Nanobody mutations against the leucine-responsive regulatory protein

The target is the leucine-responsive regulatory protein from Pseudomonadota.

Target sequence: MKDSDGSLTLDRIDLKILSKLQKNGRITNQELADSVGLSASPCLSRVRRMEKAGVIIGYQTHIELAKLCRYVDVIAAITLNNHSLEDFELFESAIQSMRYVVNCTKVSGPIDYLAHFICPDISAYQLLSDELLKIGPKVSNLSSYIVLKSIKPYRGFAFEDLIEPCAKTSE

Starting nanobody, numbered sequentially along the chain: QLQLVESGGGLVQAGGSMRLSCAASGTLKILEMGWHRQAPGKQRELVAKIVGKTINYDDSVKGRFTISRDNTKNTVYLQMNSLKVEDTAVYYCAAISVLNQDLTYWGQGTQVTVSS

All structures and effects described here come from a computed model of the interface, and none is measured.

1. I30F, T54S and L99V together are predicted to diminish binding greatly, so the starting nanobody remains the parent. In it, CDR2 residue T54 rests against target P120 and hydrogen bonds to target D121, CDR3 residue L99 meets target S97 and E131, and CDR1 residue I30 only grazes target L127. The mutant cannot be placed reliably on the target, and the loss cannot be assigned to any one mutation.

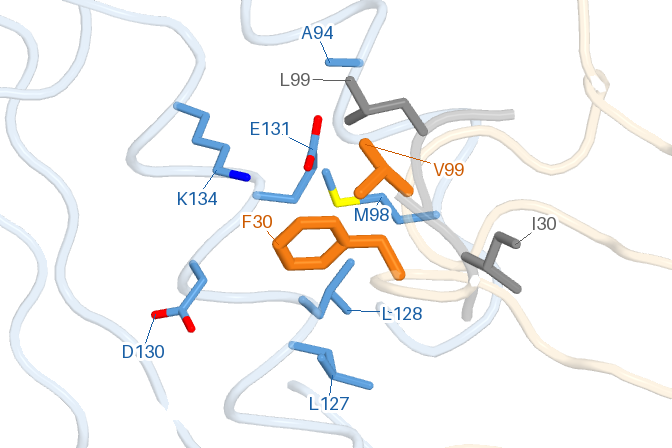
L99V and I30F near target A94, L127 and E131, with old side chains in gray, new ones in orange and target residues in blue. The close-ups each come from a single predicted structure, whose polar contacts are dashed; the text counts only contacts that most of the models share.

2. K29Y makes a much poorer predicted binder. This CDR1 lysine only brushes target L127 and E131, yet with tyrosine there is no dependable model of the complex. A flexible, positive side chain may suit the neighborhood of the acidic target E131, but such light contacts do not explain the size of the loss.

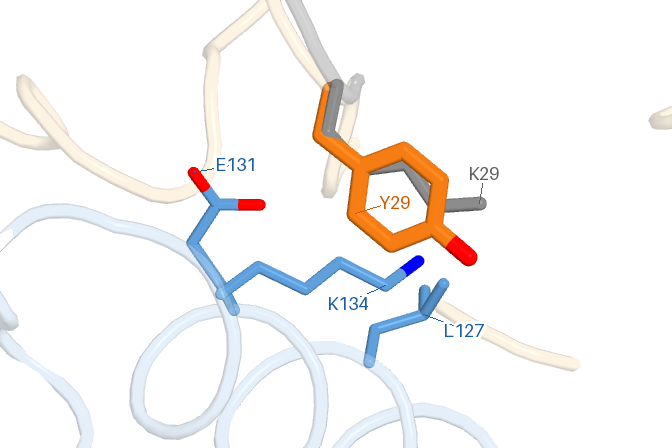
K29Y beside target L127, E131 and K134.

3. With Q101E, the mutant comes out far behind in the prediction. The parent's Q101, in CDR3, lies along target S97, M98 and R99, making a main-chain hydrogen bond with the first and a further bond to the backbone of the last. Glutamate has nearly the same shape but trades the amide's donor group for a negative charge. That may matter here, although the mutant's placement is too uncertain to tell.

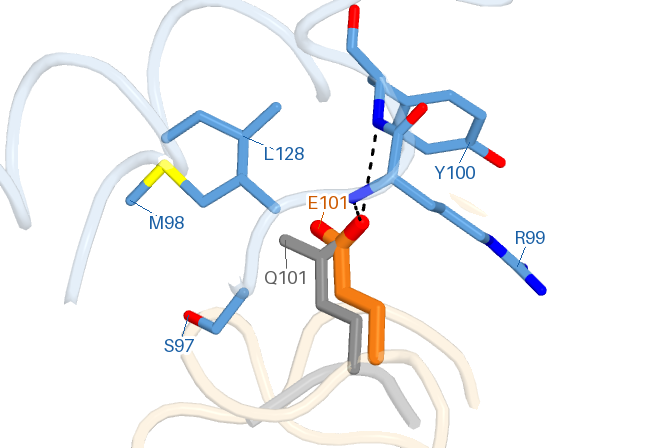
Q101E with target S97, M98, R99 and Y100.

4. G52A and K53E, both in CDR2, are predicted to boost binding, and this mutant becomes the parent. Where glycine hardly reached the target, A52 sits against target S123 and A124. Binder E53 keeps the backbone hydrogen bond to target D121 and adds packing and a hydrogen bond with target S123. A closer fit at the start of this helix plausibly outweighs the contacts lost elsewhere, such as binder V51 with target P120, though the two mutations cannot be credited separately.

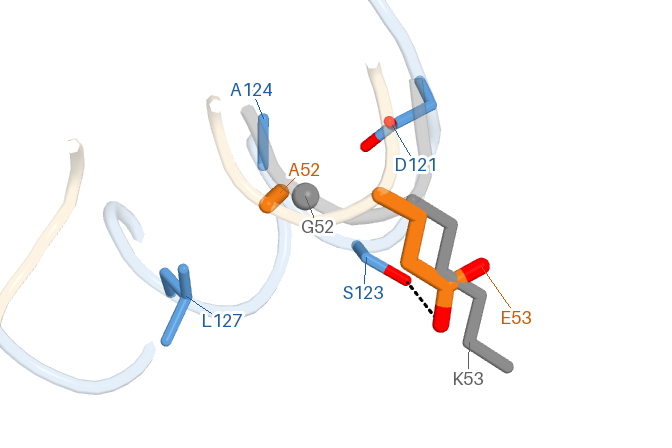
G52A and K53E next to target D121, S123 and A124.

5. Q101E, now made in the new parent, is predicted to diminish binding. This time the complex can be inspected: the glutamate keeps the hydrogen bonds to target S97 and R99, but its packing shifts from target M98 to R99. In CDR1, K29 loses target L127 and E131, and L31 loses target L128. Two unfavorable results in different parents suggest that this site prefers the neutral amide.

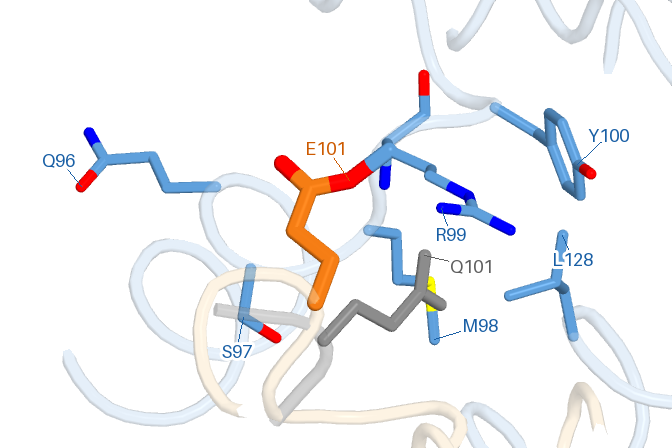
Q101E among target S97, M98, R99 and L128.

6. The CDR3 mutations L99R, N100D and D102E leave predicted binding about level and are not kept. The arginine retains leucine's backbone hydrogen bond to target S97 and adds a salt bridge to target E131, but gives up target I135. Binder K29 also loses its contact with target E131, so gains and losses may cancel. The two acidic side chains stay at the fringe, scarcely touching the target.

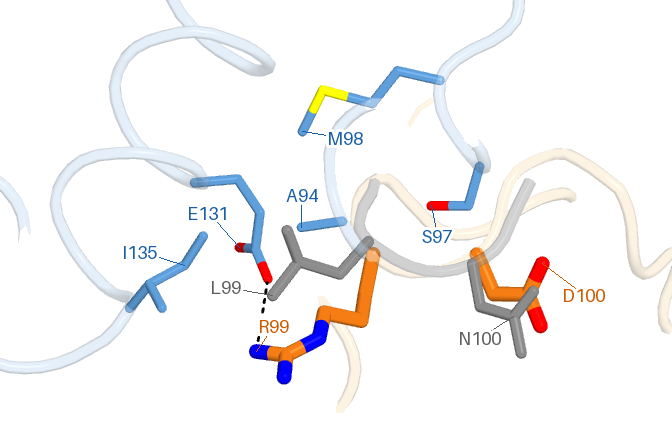
L99R and N100D near target S97, E131 and I135.

7. V98M makes no appreciable difference to the prediction, and valine stays. In the parent, this CDR3 residue nestles against target L127, L128 and E131. Methionine keeps two of these and loses target L128, while binder K29 leaves its packing partners and approaches the like-charged target K134. The longer hydrophobic side chain appears to be tolerated without offering anything extra.

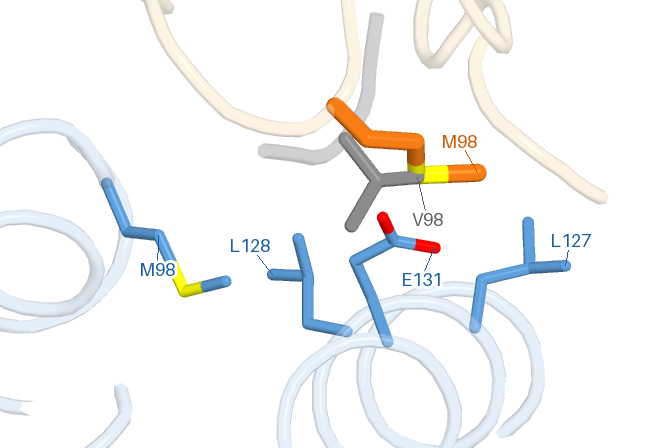
V98M against target L127, L128 and E131.

8. L31I gives a better predicted binder and is carried forward. Both isomers lie against target Y100 and L128, a hydrophobic patch facing CDR1, and the only other change is that binder Q101 stops packing against target S97. The contacts therefore do not explain the gain. Isoleucine branches closer to the backbone and might fit the patch better or steady the loop.

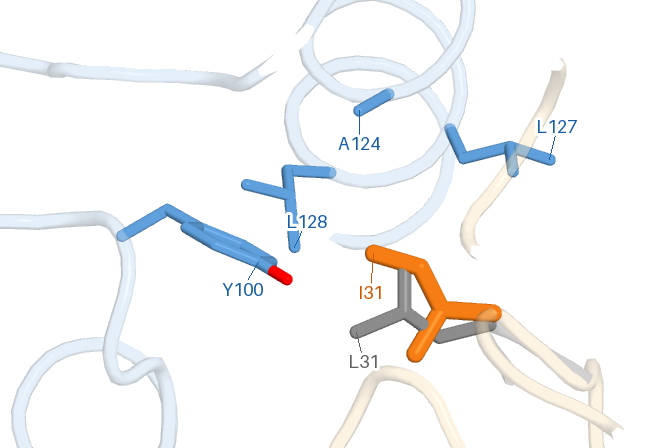
L31I beside target Y100, A124, L127 and L128.

9. Pairing I96V with Q101L is predicted to diminish binding sharply. Binder I96 has only a glancing contact with target R99, whereas Q101 both packs and hydrogen bonds along that target loop. Leucine has no polar group to offer the loop's backbone, which makes Q101L the likelier cause. However, neither mutation is made alone, and no trustworthy arrangement of the complex emerges.

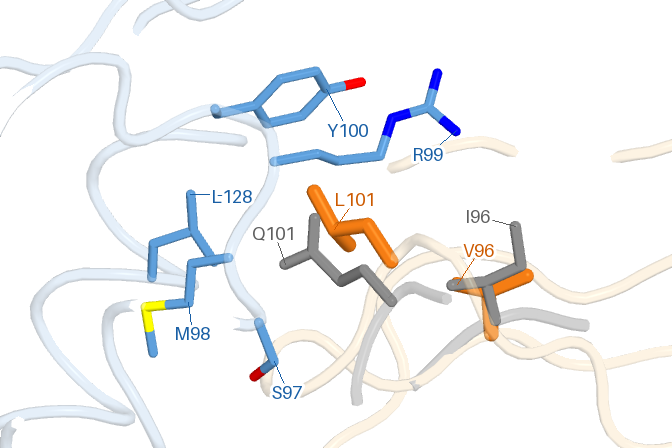
Q101L and I96V near target M98, R99 and Y100.

10. L99R on its own comes out even with the parent in the prediction and is not adopted. Arginine again forms a salt bridge with target E131, and binder I31 gains target A124 and L127. Against that, the backbone hydrogen bond to target S97 disappears, as does the contact of binder K29 with target E131. The added charge pair seems insufficient by itself to improve the interface.

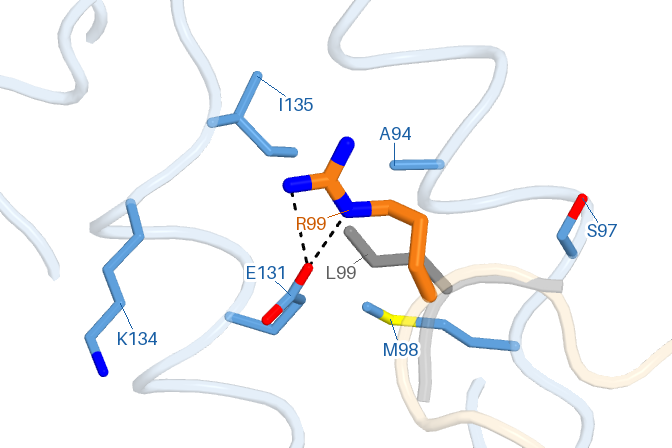
L99R with target A94, S97 and E131.

11. The mutant carrying I31W, T54Y and V98W falls far behind in the prediction. The parent's I31 and V98 already meet the target helix around L128, and T54 fits against target P120 and D121. Three large aromatic rings probably overfill these sites, but without a credible bound structure no particular clash can be identified.

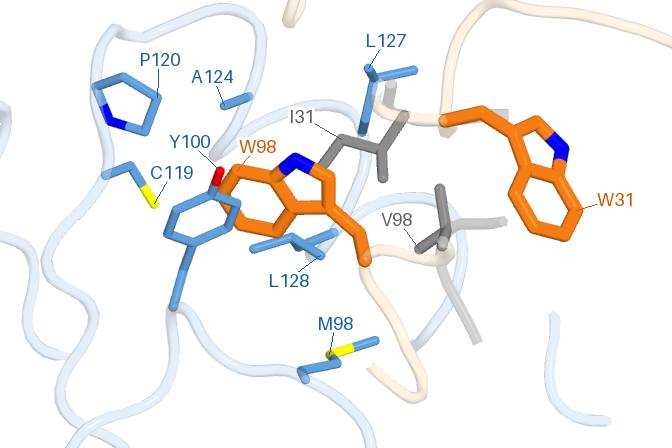
V98W and I31W laid onto the parent's pose, with target Y100, A124, L127 and L128.

12. N100T with D102S yields a poorer predicted binder. Both original CDR3 residues merely skim target S97; threonine still does, while serine makes no consistent contact. These small differences hardly account for the result. The cause may lie in the loop's own conformation or in the loss of its negative charge.

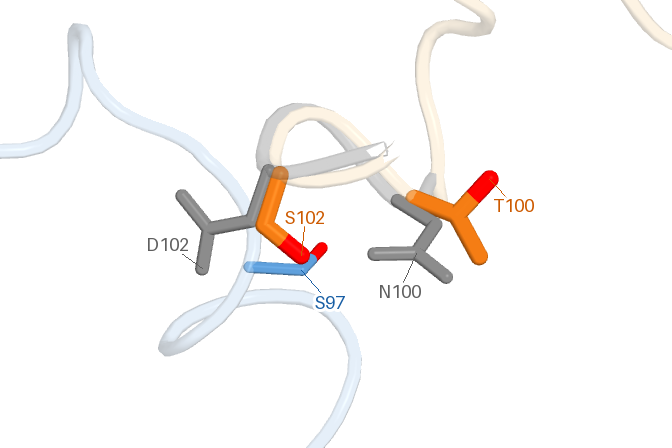
N100T and D102S near target S97.

13. I96V, L99R and N100D together come out ahead in the prediction, giving the next parent. Binder R99 forms its salt bridge with target E131 and also reaches target A94, D100 now settles against target S97, and V96 has no stable contact. Binder I31 gains target A124 and L127, and Q101 gains target Y100. L99R made no difference alone, or with N100D and D102E in an earlier parent, so the benefit may depend on the combination. Perhaps the smaller valine lets CDR3 seat differently.

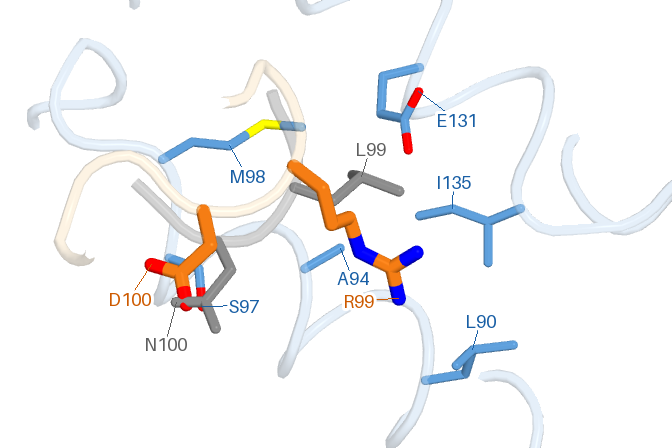
L99R and N100D beside target A94, S97 and E131.

14. T54N and Q101F make a far poorer predicted binder. In the parent, T54 hydrogen bonds to target P120 and D121, and Q101 to target S97 and R99, so both polar anchors change at once. Asparagine alters the geometry of one, and phenylalanine removes the side-chain hydrogen bonding of the other. Either could be responsible, since the model finds no convincing way to dock the mutant.

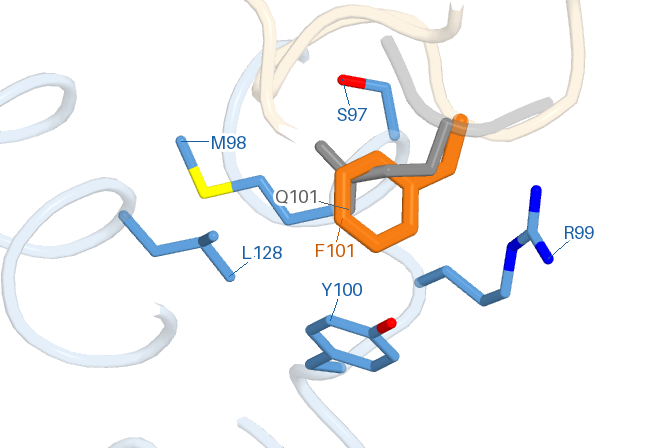
Q101F with target S97, M98, R99 and Y100.

15. Combining K29I, R99Q and D100L is predicted to diminish binding severely. Glutamine still touches target E131 but loses the salt bridge and the contact with target A94. Binder L100 no longer holds target S97, and I29 only grazes target L127. Binder Q101 also loses its main-chain hydrogen bond with target S97, suggesting that this whole stretch of CDR3 sits less securely.

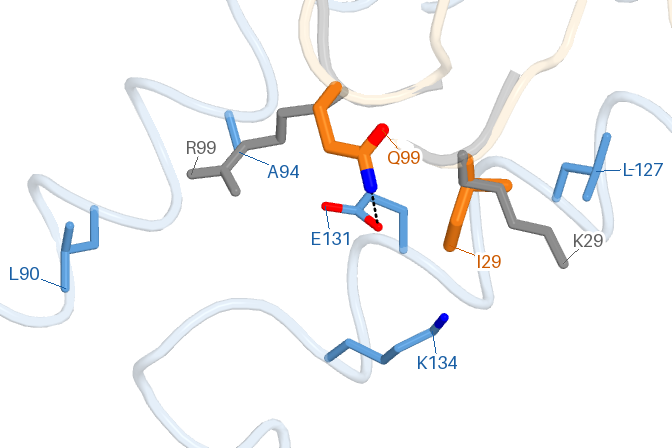
R99Q and K29I near target A94, L127, E131 and K134.

16. K29E, I31M and R99E put the mutant behind the parent in the prediction. Both new glutamates lie close to target E131, replacing positive side chains with ones that should repel it. Binder E29 does find a salt bridge with target K134, apparently not enough to compensate. Methionine keeps most of isoleucine's contacts but loses target L127, so packing may share the blame with charge.

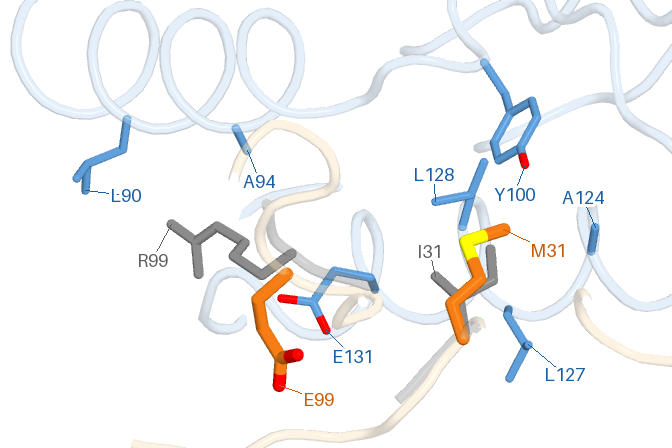
I31M and R99E among target Y100, L127, L128 and E131.

17. With I31L, S97A and R99L, the nanobody is a poorer predicted binder. Binder L31 retains only target Y100, losing A124, L127 and L128 on the target helix. Binder L99 recovers the backbone hydrogen bond to target S97 but forfeits the salt bridge and target A94. The binder's own residue 97 makes no lasting contact as serine or alanine, so the other two mutations offer the more direct explanation.

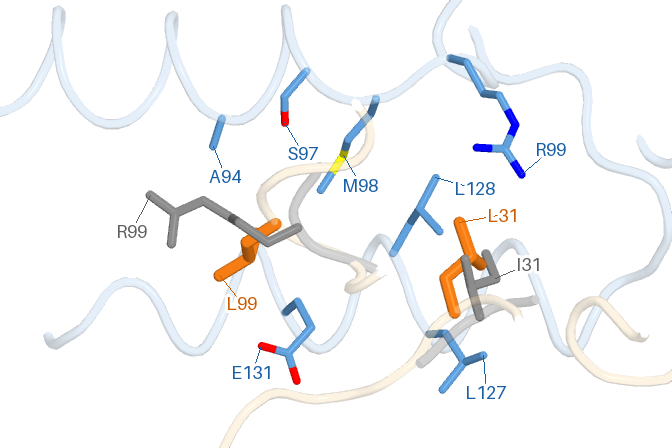
R99L and I31L with target A94, S97, L128 and E131.

18. The reversions I31L and D100N are predicted to diminish binding. Leucine keeps target Y100 and L128 but loses target A124 and L127, and asparagine only brushes target S97. Binder Q101 also stops packing against target R99 and Y100. The result agrees with the preference for isoleucine in mutant 8, while leaving the separate contribution of D100 unresolved.

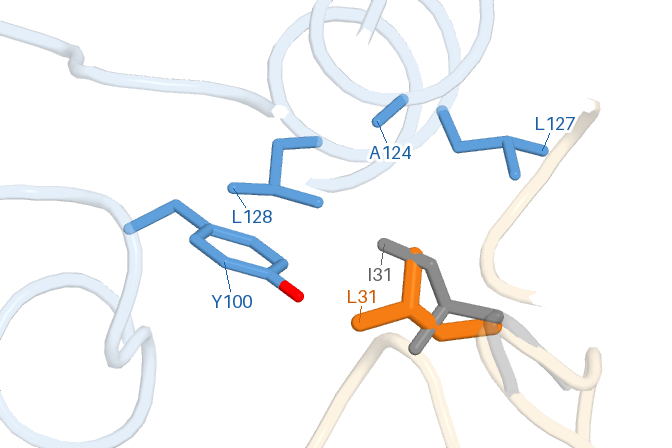
I31L against target Y100, A124, L127 and L128.

The best design overall is mutant 13, which carries L31I, G52A, K53E, I96V, L99R and N100D. It is a far better predicted binder than the starting nanobody, although confidence in its modelled interface is only moderate.

Final sequence: QLQLVESGGGLVQAGGSMRLSCAASGTLKIIEMGWHRQAPGKQRELVAKIVAETINYDDSVKGRFTISRDNTKNTVYLQMNSLKVEDTAVYYCAAVSVRDQDLTYWGQGTQVTVSS

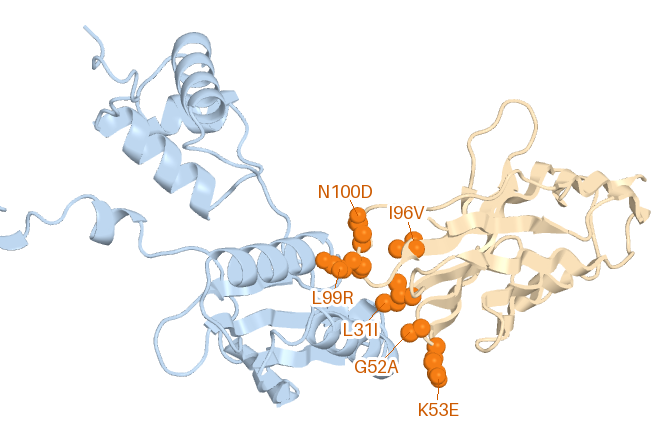
The whole final complex, with the target in pale blue, the binder in pale orange and side chains that differ from the start as orange spheres.

The predictions favor compact hydrophobic side chains against the patch formed by target Y100, A124, L127 and L128. At binder position 31, isoleucine does better than leucine, and at 98 valine suffices, with methionine about equal. In CDR2, they favor A52 and E53 as a pair against target S123 and A124, alongside V51 packing against target Y100 and P120, and T54 hydrogen bonding to target P120 and D121.

In CDR3, the predictions favor a neutral glutamine at 101 to follow the target backbone from S97 to R99; every mutant that replaces it falls behind. Binder R99, paired with target E131, is favored in company with V96 and D100, but brings no gain alone. Lysine is best retained at binder position 29 despite its modest contacts. The changes to avoid are tyrosine at 29 and glutamate at 101 and, on the less direct evidence of combined mutations, replacing T54, putting bulky aromatics at 31 and 98, or placing acidic side chains beside target E131.